# Fitting a helical minibinder to arsenate reductase

The starting design was a 65-residue minibinder that laid three of its helices against a largely helical face of arsenate reductase from Fulvivirga. All structures and binding outcomes described here were predicted by computation, and none was measured in an experiment.

Target sequence, possibly one domain of the protein: MMVKDNEILFIYNPTSIKDREALAYANSLKHYKVKEYDVTKQVPTKRQLAELSEKLGVGIHSLVNHKSETYIEKYQHADLDRDDLLKAIVKSPSIIKTPIAEFKNTAEFVDSTYEFIKKDMKNK

Starting binder sequence: MLSEAVEFYLRVLAVFGIDTEAIRAEIEGLSDEEADREAQRLFHEYFERKGEEASARAFKEVLDQ

Computed backbone of the complex, before any changes:
Amino acid sequence: MMVKDNEILFIYNPTSIKDREALAYANSLKHYKVKEYDVTKQVPTKRQLAELSEKLGVGIHSLVNHKSETYIEKYQHADLDRDDLLKAIVKSPSIIKTPIAEFKNTAEFVDSTYEFIKKDMKNK
Amino acid sequence: MLSEAVEFYLRVLAVFGIDTEAIRAEIEGLSDEEADREAQRLFHEYFERKGEEASARAFKEVLDQ
Repeated sequence: MMVKDNEILFIYNPTSIKDREALAYANSLKHYKVKEYDVTKQVPTKRQLAELSEKLGVGIHSLVNHKSETYIEKYQHADLDRDDLLKAIVKSPSIIKTPIAEFKNTAEFVDSTYEFIKKDMKNK
Repeated sequence: MLSEAVEFYLRVLAVFGIDTEAIRAEIEGLSDEEADREAQRLFHEYFERKGEEASARAFKEVLDQ
């Protein structure tokens, strides 16, 4: 996904209050134009997921929220290889570990709004 | 001594009209981890009540201070 110098692509699940809080904070930042990416409305392609994992510095397995209800119900007991995990994410985007803040050259998981705020304050 | 992030949340709650001096007094007696959890819990409660747009405006107001 193409992200410009002054942009954040904010990848989130709107059913998660944690994700919506973090988005509200991101939208308050003066230095960035926030582009919202609702994973329930715009399913990432396998190529986009692979590129995102590279920016995050993690494998595809780390893109999955292993505590999500859908993952536990449908996928937890399956022995899924990398390609199968990509297919599972595309089929069930609610299992994506969200939110993710994607910048031009980097990306990071936003584990909580509070941790996101703490990082932003330290960059002053 | 409260973390900067906890202080930030308290300022946002003050924008919502909440009595943050009482909250500040209560959470100062907690460990850093307990204070972080309580500040997050309180903010989650008011985020749900106020909604996303009001919360974004409150964040912006505090950041402009």

On binder helix 1, Ala5, Val6, Phe8 and Tyr9 covered a patch around target Tyr114, Ile117 and Met121. Helix 3 set Phe47 against target Ile17, Arg20 and Glu21. Helix 4 ran past target Ala24, Tyr25 and Ser28, with salt bridges from Glu52 to target Arg20 and from Asp64 to target Lys30.

Each candidate was made by changing the best binder so far, called the reference, and was compared with it. Changes were carried forward only when a candidate became the new reference.

## Helix 3 and its neighbours

The first candidate changed His44 to Thr, where the histidine had only grazed target Ile17 and Glu21. Predicted affinity was lower, and the binder could not be placed reliably. Such faint original contacts did not explain the loss.

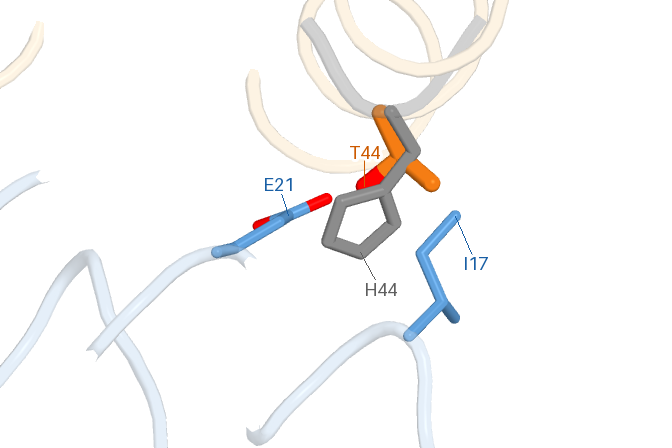
His44 to Thr is overlaid on the reference pose, with the old side chain gray, the new one orange, and target Ile17 and Glu21 blue. Here and below, any dashes link polar atoms that lie close in one sampled model; only those that persist from model to model count as bonds in the text.

The next candidate combined Phe47 to Ile with Leu63 to Met. The ring had rested on target Ile17, Arg20 and Glu21, and the leucine on target Ser28. The pair was predicted to be harmless but no better, so the reference stood. Ile47 kept only target Glu21, while Met63 added target Tyr25. Elsewhere, binder Glu4 reached target Met121, Ala5 and Val6 left target Tyr114, and Phe43 left target Glu21. The gains and losses in packing may have cancelled.

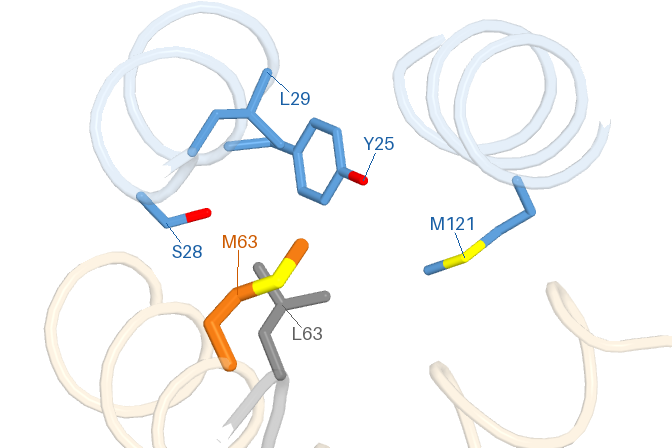
Leu63 to Met is shown beside target Tyr25, Ser28, Leu29 and Met121.

Phe8 to Ala was then paired with Glu52 to Gln. Phe8 had sat among target Tyr25, Ile117 and Met121, and Glu52 had formed the salt bridge to target Arg20. The result was a predicted loss, with no dependable pose. Replacing a ring with a methyl group probably left a hydrophobic gap, although the two changes were not separated.

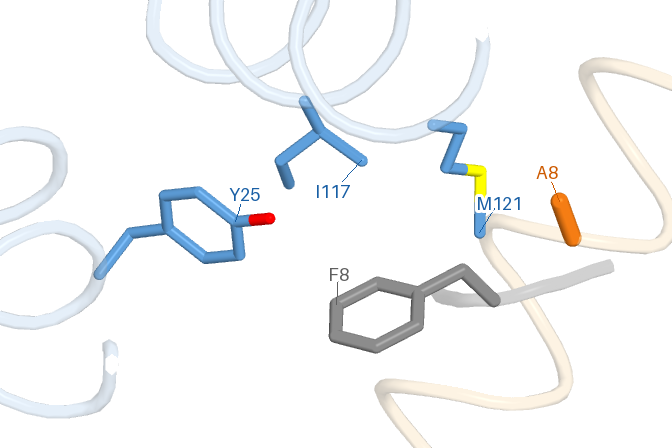
Phe8 to Ala is overlaid on the reference pose among target Tyr25, Ile117 and Met121.

Gln40 to Met altered a helix 3 residue that lay against target Tyr114. It was predicted to be harmful, and the binder's position became uncertain. Methionine is similar in length to glutamine, so the shape or polarity of the amide may have mattered.

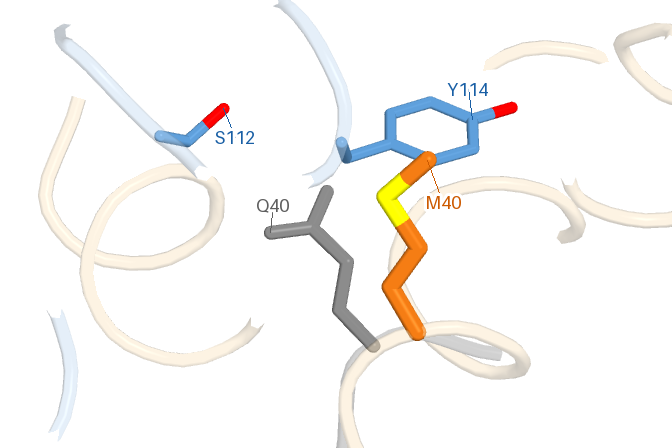
Gln40 to Met is overlaid on the reference pose near target Ser112 and Tyr114.

Another candidate carried Ser3 to Arg and Phe47 to Tyr. From the loop before helix 1, Ser3 had hydrogen-bonded to target Tyr114, while Phe47 had covered target Ile17, Arg20 and Glu21. Predicted affinity fell, and no convincing complex emerged. Either losing the serine's bond or pushing a hydroxyl into the packing around position 47 could have been responsible.

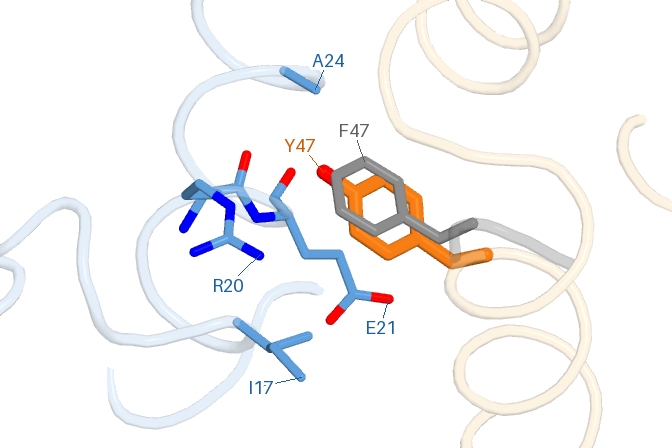
Phe47 to Tyr appears with target Ile17, Arg20, Glu21 and Ala24.

Gln40 to Ile and Glu52 to Tyr replaced partners of target Tyr114 and Arg20, respectively. Together they gave a predicted loss and left the binding mode unresolved. Tyrosine could not supply the salt bridge, and isoleucine, like methionine before it, may have been a poor substitute for the amide at position 40.

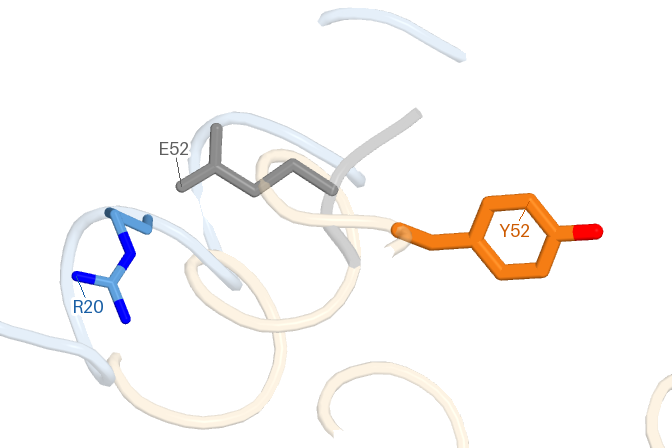
Glu52 to Tyr is overlaid on the reference pose next to target Arg20.

## Helix 4 along target Ala24 and Ser28

Ala56 to Thr changed a small helix 4 residue that touched target Ala24. Predicted affinity was far higher, and this candidate became the reference. Thr56 hydrogen-bonded to the backbone of target Ala24 and fitted against target Asn27 and Ser28. Threonine offers both a hydroxyl and a methyl group on a short side chain, which probably suited a spot where the two helices passed closely.

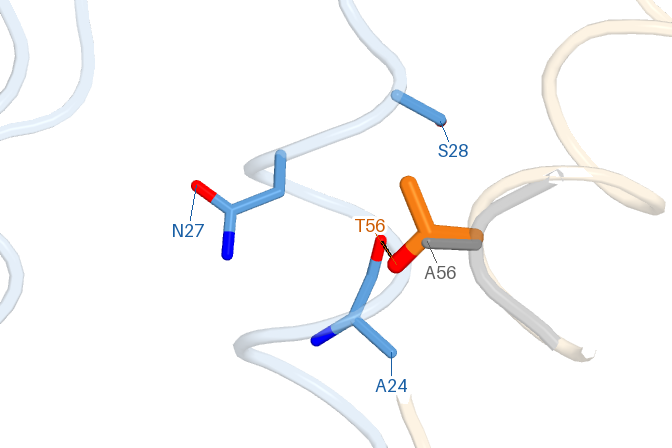
Ala56 to Thr is shown with target Ala24, Asn27 and Ser28.

Farther along the helix, Leu63 to Ile was combined with Asp64 to Ser. The leucine had met target Ser28, and the aspartate had paired with target Lys30. This combination was predicted to be harmful. Ile63 still touched target Ser28, but Ser64 found no lasting partner, making the missing salt bridge the likelier cause.

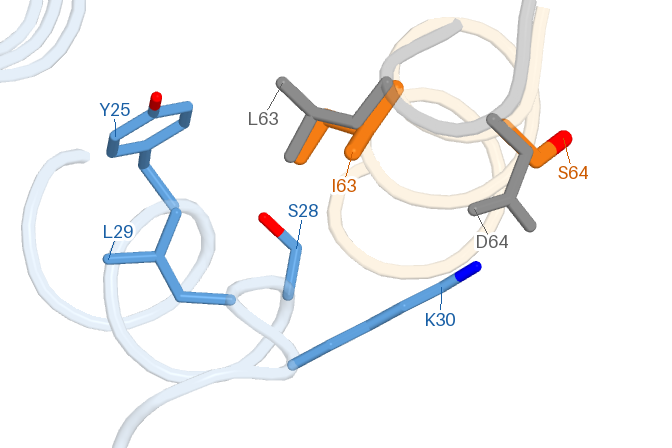
Leu63 to Ile and Asp64 to Ser appear beside target Tyr25, Ser28, Leu29 and Lys30.

Glu52 to Gln was tried again, now with Ser55 to Thr. Glu52 had paired with target Arg20, and Ser55 had just brushed target Ala24. A predicted gain followed, and both changes joined Thr56 in the reference. Gln52 gave up the salt bridge but lay against target Arg20 and Ala24. Thr55 and Thr56 both settled onto target Ala24, and binder Phe59 reached target Ile117. Closer packing apparently outweighed the lost charge pair, which also cast suspicion on Phe8 to Ala in the earlier candidate containing Gln52.

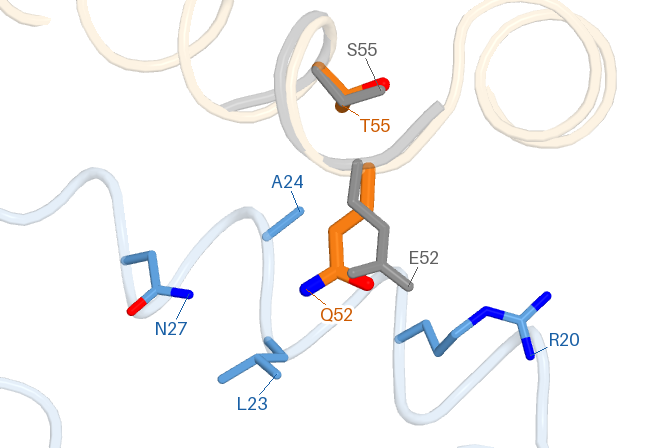
Glu52 to Gln and Ser55 to Thr are shown with target Arg20, Leu23, Ala24 and Asn27.

## The aromatic contacts

The following candidate changed Phe8 to Gln and Glu48 to Asp. Phe8 had spanned target Tyr25, Ile117 and Met121, and Glu48 had leaned on target Ile17. The predicted loss was large. Gln8 retained only target Met121, and Asp48 scarcely reached target Ile17. Binder Ala5 also lost target Lys118, and Phe59 lost target Ala24. As with alanine, removing the ring from this hydrophobic patch was a plausible cause, though the shorter acid may have contributed.

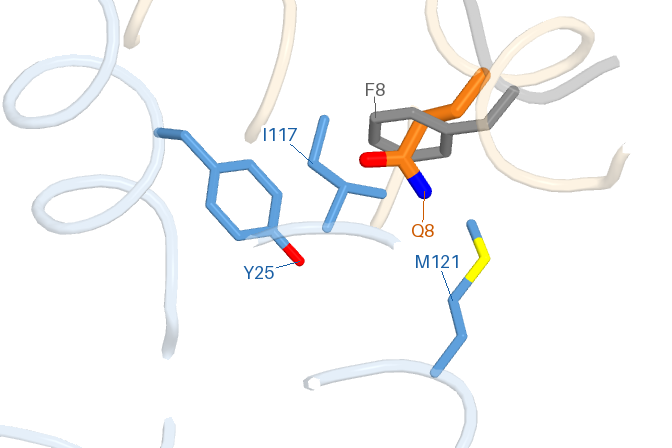
Phe8 to Gln appears among target Tyr25, Ile117 and Met121.

Ala5 to Ser came with Phe59 to Leu. Ala5 had nestled against target Tyr114 and Lys118, while Phe59 had contacted target Ala24, Tyr25, Ser28 and Ile117. Predicted affinity dropped sharply, and no reliable pose was found. Leucine may have been too small to bridge the two target helices, or serine too polar for the alanine's site.

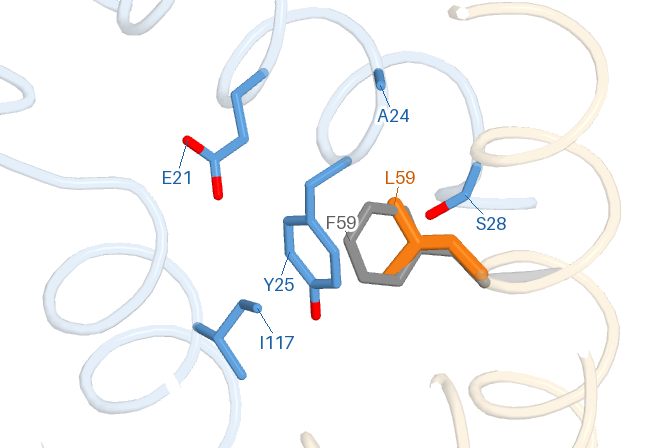
Phe59 to Leu is overlaid on the reference pose with target Glu21, Ala24, Tyr25, Ser28 and Ile117.

Phe47 to Trp, made alone, enlarged the ring lying on target Ile17, Arg20 and Glu21. It was predicted to be very harmful, and the binder had no well-defined placement. Since the smaller isoleucine had been tolerated in an earlier pairing, the site probably accepted hydrophobic groups but lacked room for an indole.

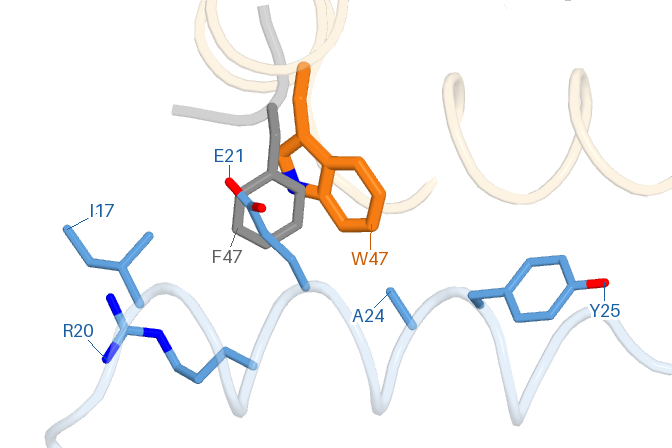
Phe47 to Trp is shown beside target Ile17, Arg20, Glu21, Ala24 and Tyr25.

Next came Val6 to Ile with Phe59 to Lys. Val6 had touched target Tyr114, and Phe59 had linked target Ala24, Tyr25 and Ser28 with target Ile117. Predicted affinity was much lower, with no trustworthy complex to inspect. A charge in place of the ring was a likely burden, although extra bulk at position 6 could not be excluded.

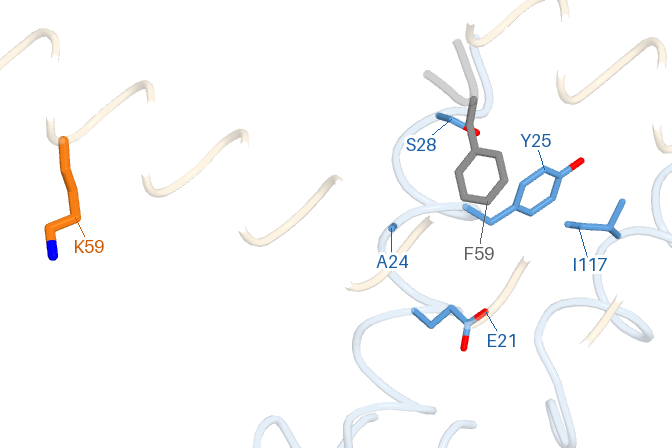
Phe59 to Lys is overlaid on the reference pose with target Glu21, Ala24, Tyr25, Ser28 and Ile117.

Phe47 to Ser was paired with Thr56 to Asn. The former residue had covered target Ile17, Arg20 and Glu21, and the latter had bonded to the backbone of target Ala24. A large predicted loss resulted, and the pose was uncertain. Serine presumably offered too little hydrophobic surface, while asparagine may not have reproduced threonine's compact fit.

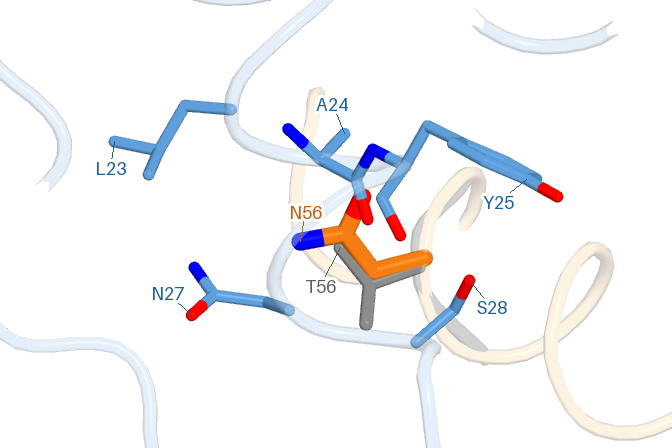
Thr56 to Asn is overlaid on the reference pose near target Leu23, Ala24, Tyr25, Asn27 and Ser28.

## Helix 1 around target Tyr114

Tyr9 to Phe and Asp36 to Gly changed residues that both touched and hydrogen-bonded to target Tyr114, with Tyr9 bonding to its backbone. The pair was predicted to be helpful and entered the reference. Phe9 stayed against target Tyr114 and Ile117, whereas Gly36 made only a glancing contact with the tyrosine. Both hydrogen bonds were gone, so the contacts did not explain the gain. Possibly they had never repaid the cost of stripping water from the polar groups.

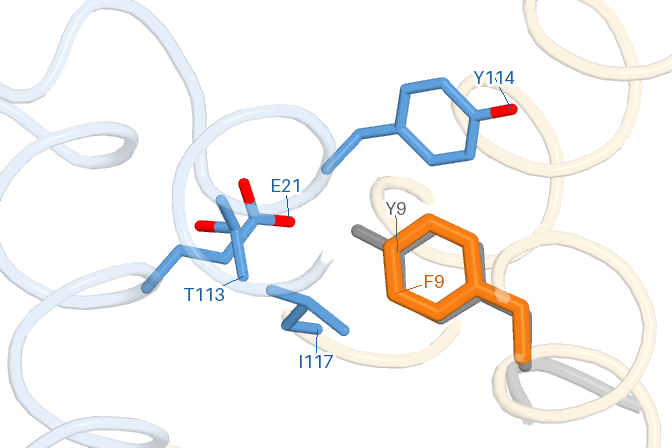
Tyr9 to Phe appears with target Glu21, Thr113, Tyr114 and Ile117.

Ala5 to Lys was combined with Phe16 to Tyr. Ala5 had sat against target Tyr114 and Lys118, while binder Phe16 had no persistent contact with the target. Predicted affinity fell steeply. Lys5 kept the alanine's partners and Tyr16 remained unengaged, but binder Val6 lost target Tyr114 and Phe59 lost target Ile117. A long, positive side chain beside target Lys118 may have disturbed the fit, or Tyr16 may have altered the binder's own packing.

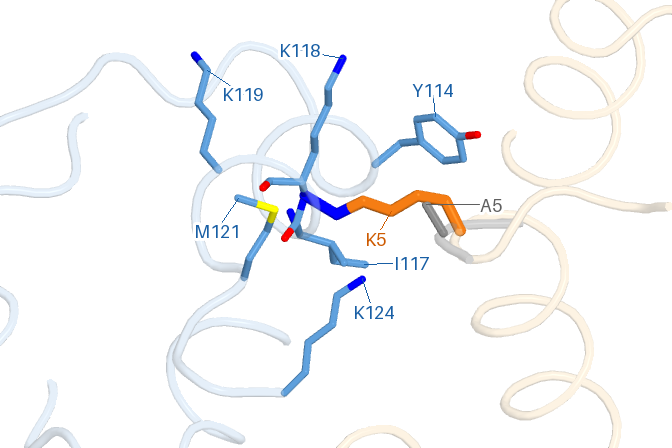
Ala5 to Lys is shown with target Tyr114, Ile117, Lys118, Lys119, Met121 and Lys124.

Val6 to Ala and Phe47 to Lys replaced a neighbour of target Tyr114 and the ring on target Ile17, Arg20 and Glu21. The candidate showed a large predicted loss. The binder adopted a different pose, in which Ala6 had no stable partner and Lys47 only skimmed target His77. Removing hydrophobic surface from two helices probably made the original site less favorable.

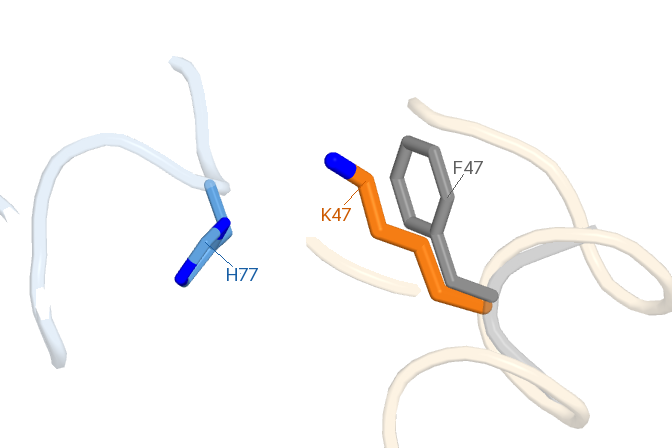
Phe47 to Lys is shown near target His77, with the reference binder overlaid on the candidate's pose.

Ala5 to Lys was also paired with Leu63 to Asn. The alanine had contacted target Tyr114 and Lys118, and the leucine target Ser28. Predicted affinity was far lower, and the binder could not be positioned with confidence. A second loss with Lys5 suggested that lysine fitted poorly there, although the polar replacement at position 63 could have shared the blame.

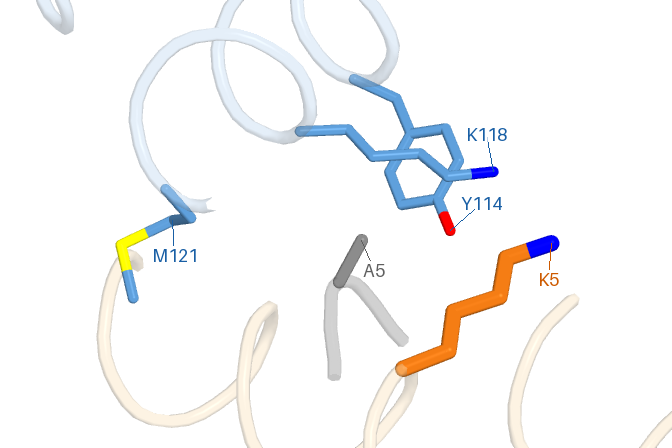
Ala5 to Lys appears beside target Tyr114, Lys118 and Met121.

## The interface as a whole

The best design carried Tyr9 to Phe, Asp36 to Gly, Glu52 to Gln, Ser55 to Thr and Ala56 to Thr. Its predicted affinity was far higher than that of the starting design, and its interface was modelled with confidence.

Best binder sequence: MLSEAVEFFLRVLAVFGIDTEAIRAEIEGLSDEEAGREAQRLFHEYFERKGQEATTRAFKEVLDQ

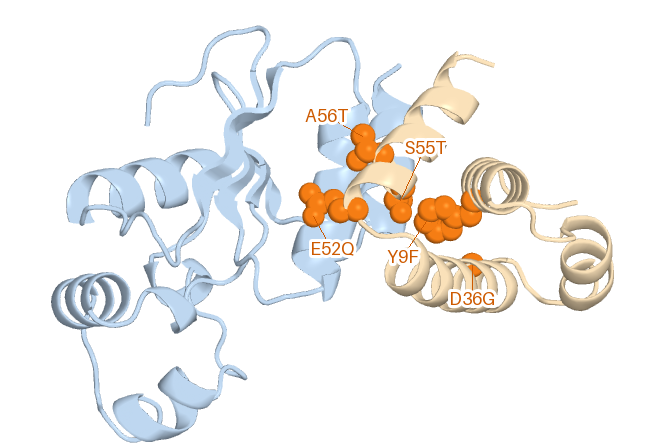
The whole complex is shown with the target pale blue, the binder pale orange, and the side chains that differ from the start as orange spheres.

The predictions favored a binder with a hydrophobic center: Phe8 and Phe59 bridging target Tyr25 and Ile117, Phe9 on target Tyr114 and Ile117, and a moderately sized hydrophobic residue such as Phe47 by target Glu21. Beside this center, they favored compact threonine at binder position 56, bonded to the backbone of target Ala24. That was the only gain traced to a single change. Gln52 with Thr55, and Phe9 with Gly36, were supported only as pairs.

At the edges, the predictions favored keeping small Ala5, Val6 and the amide of Gln40 around target Tyr114, His44 near target Ile17, a hydrophobic residue at binder position 63, and Asp64 opposite target Lys30. They disfavored Met40, Thr44 and Trp47 individually. Less directly, paired changes argued against lysine at binder position 5, polar residues at 47, and removing the rings at 8 or 59. Close packing appeared to count for more than preserving every polar interaction, since two predicted gains came despite the loss of a salt bridge or hydrogen bonds.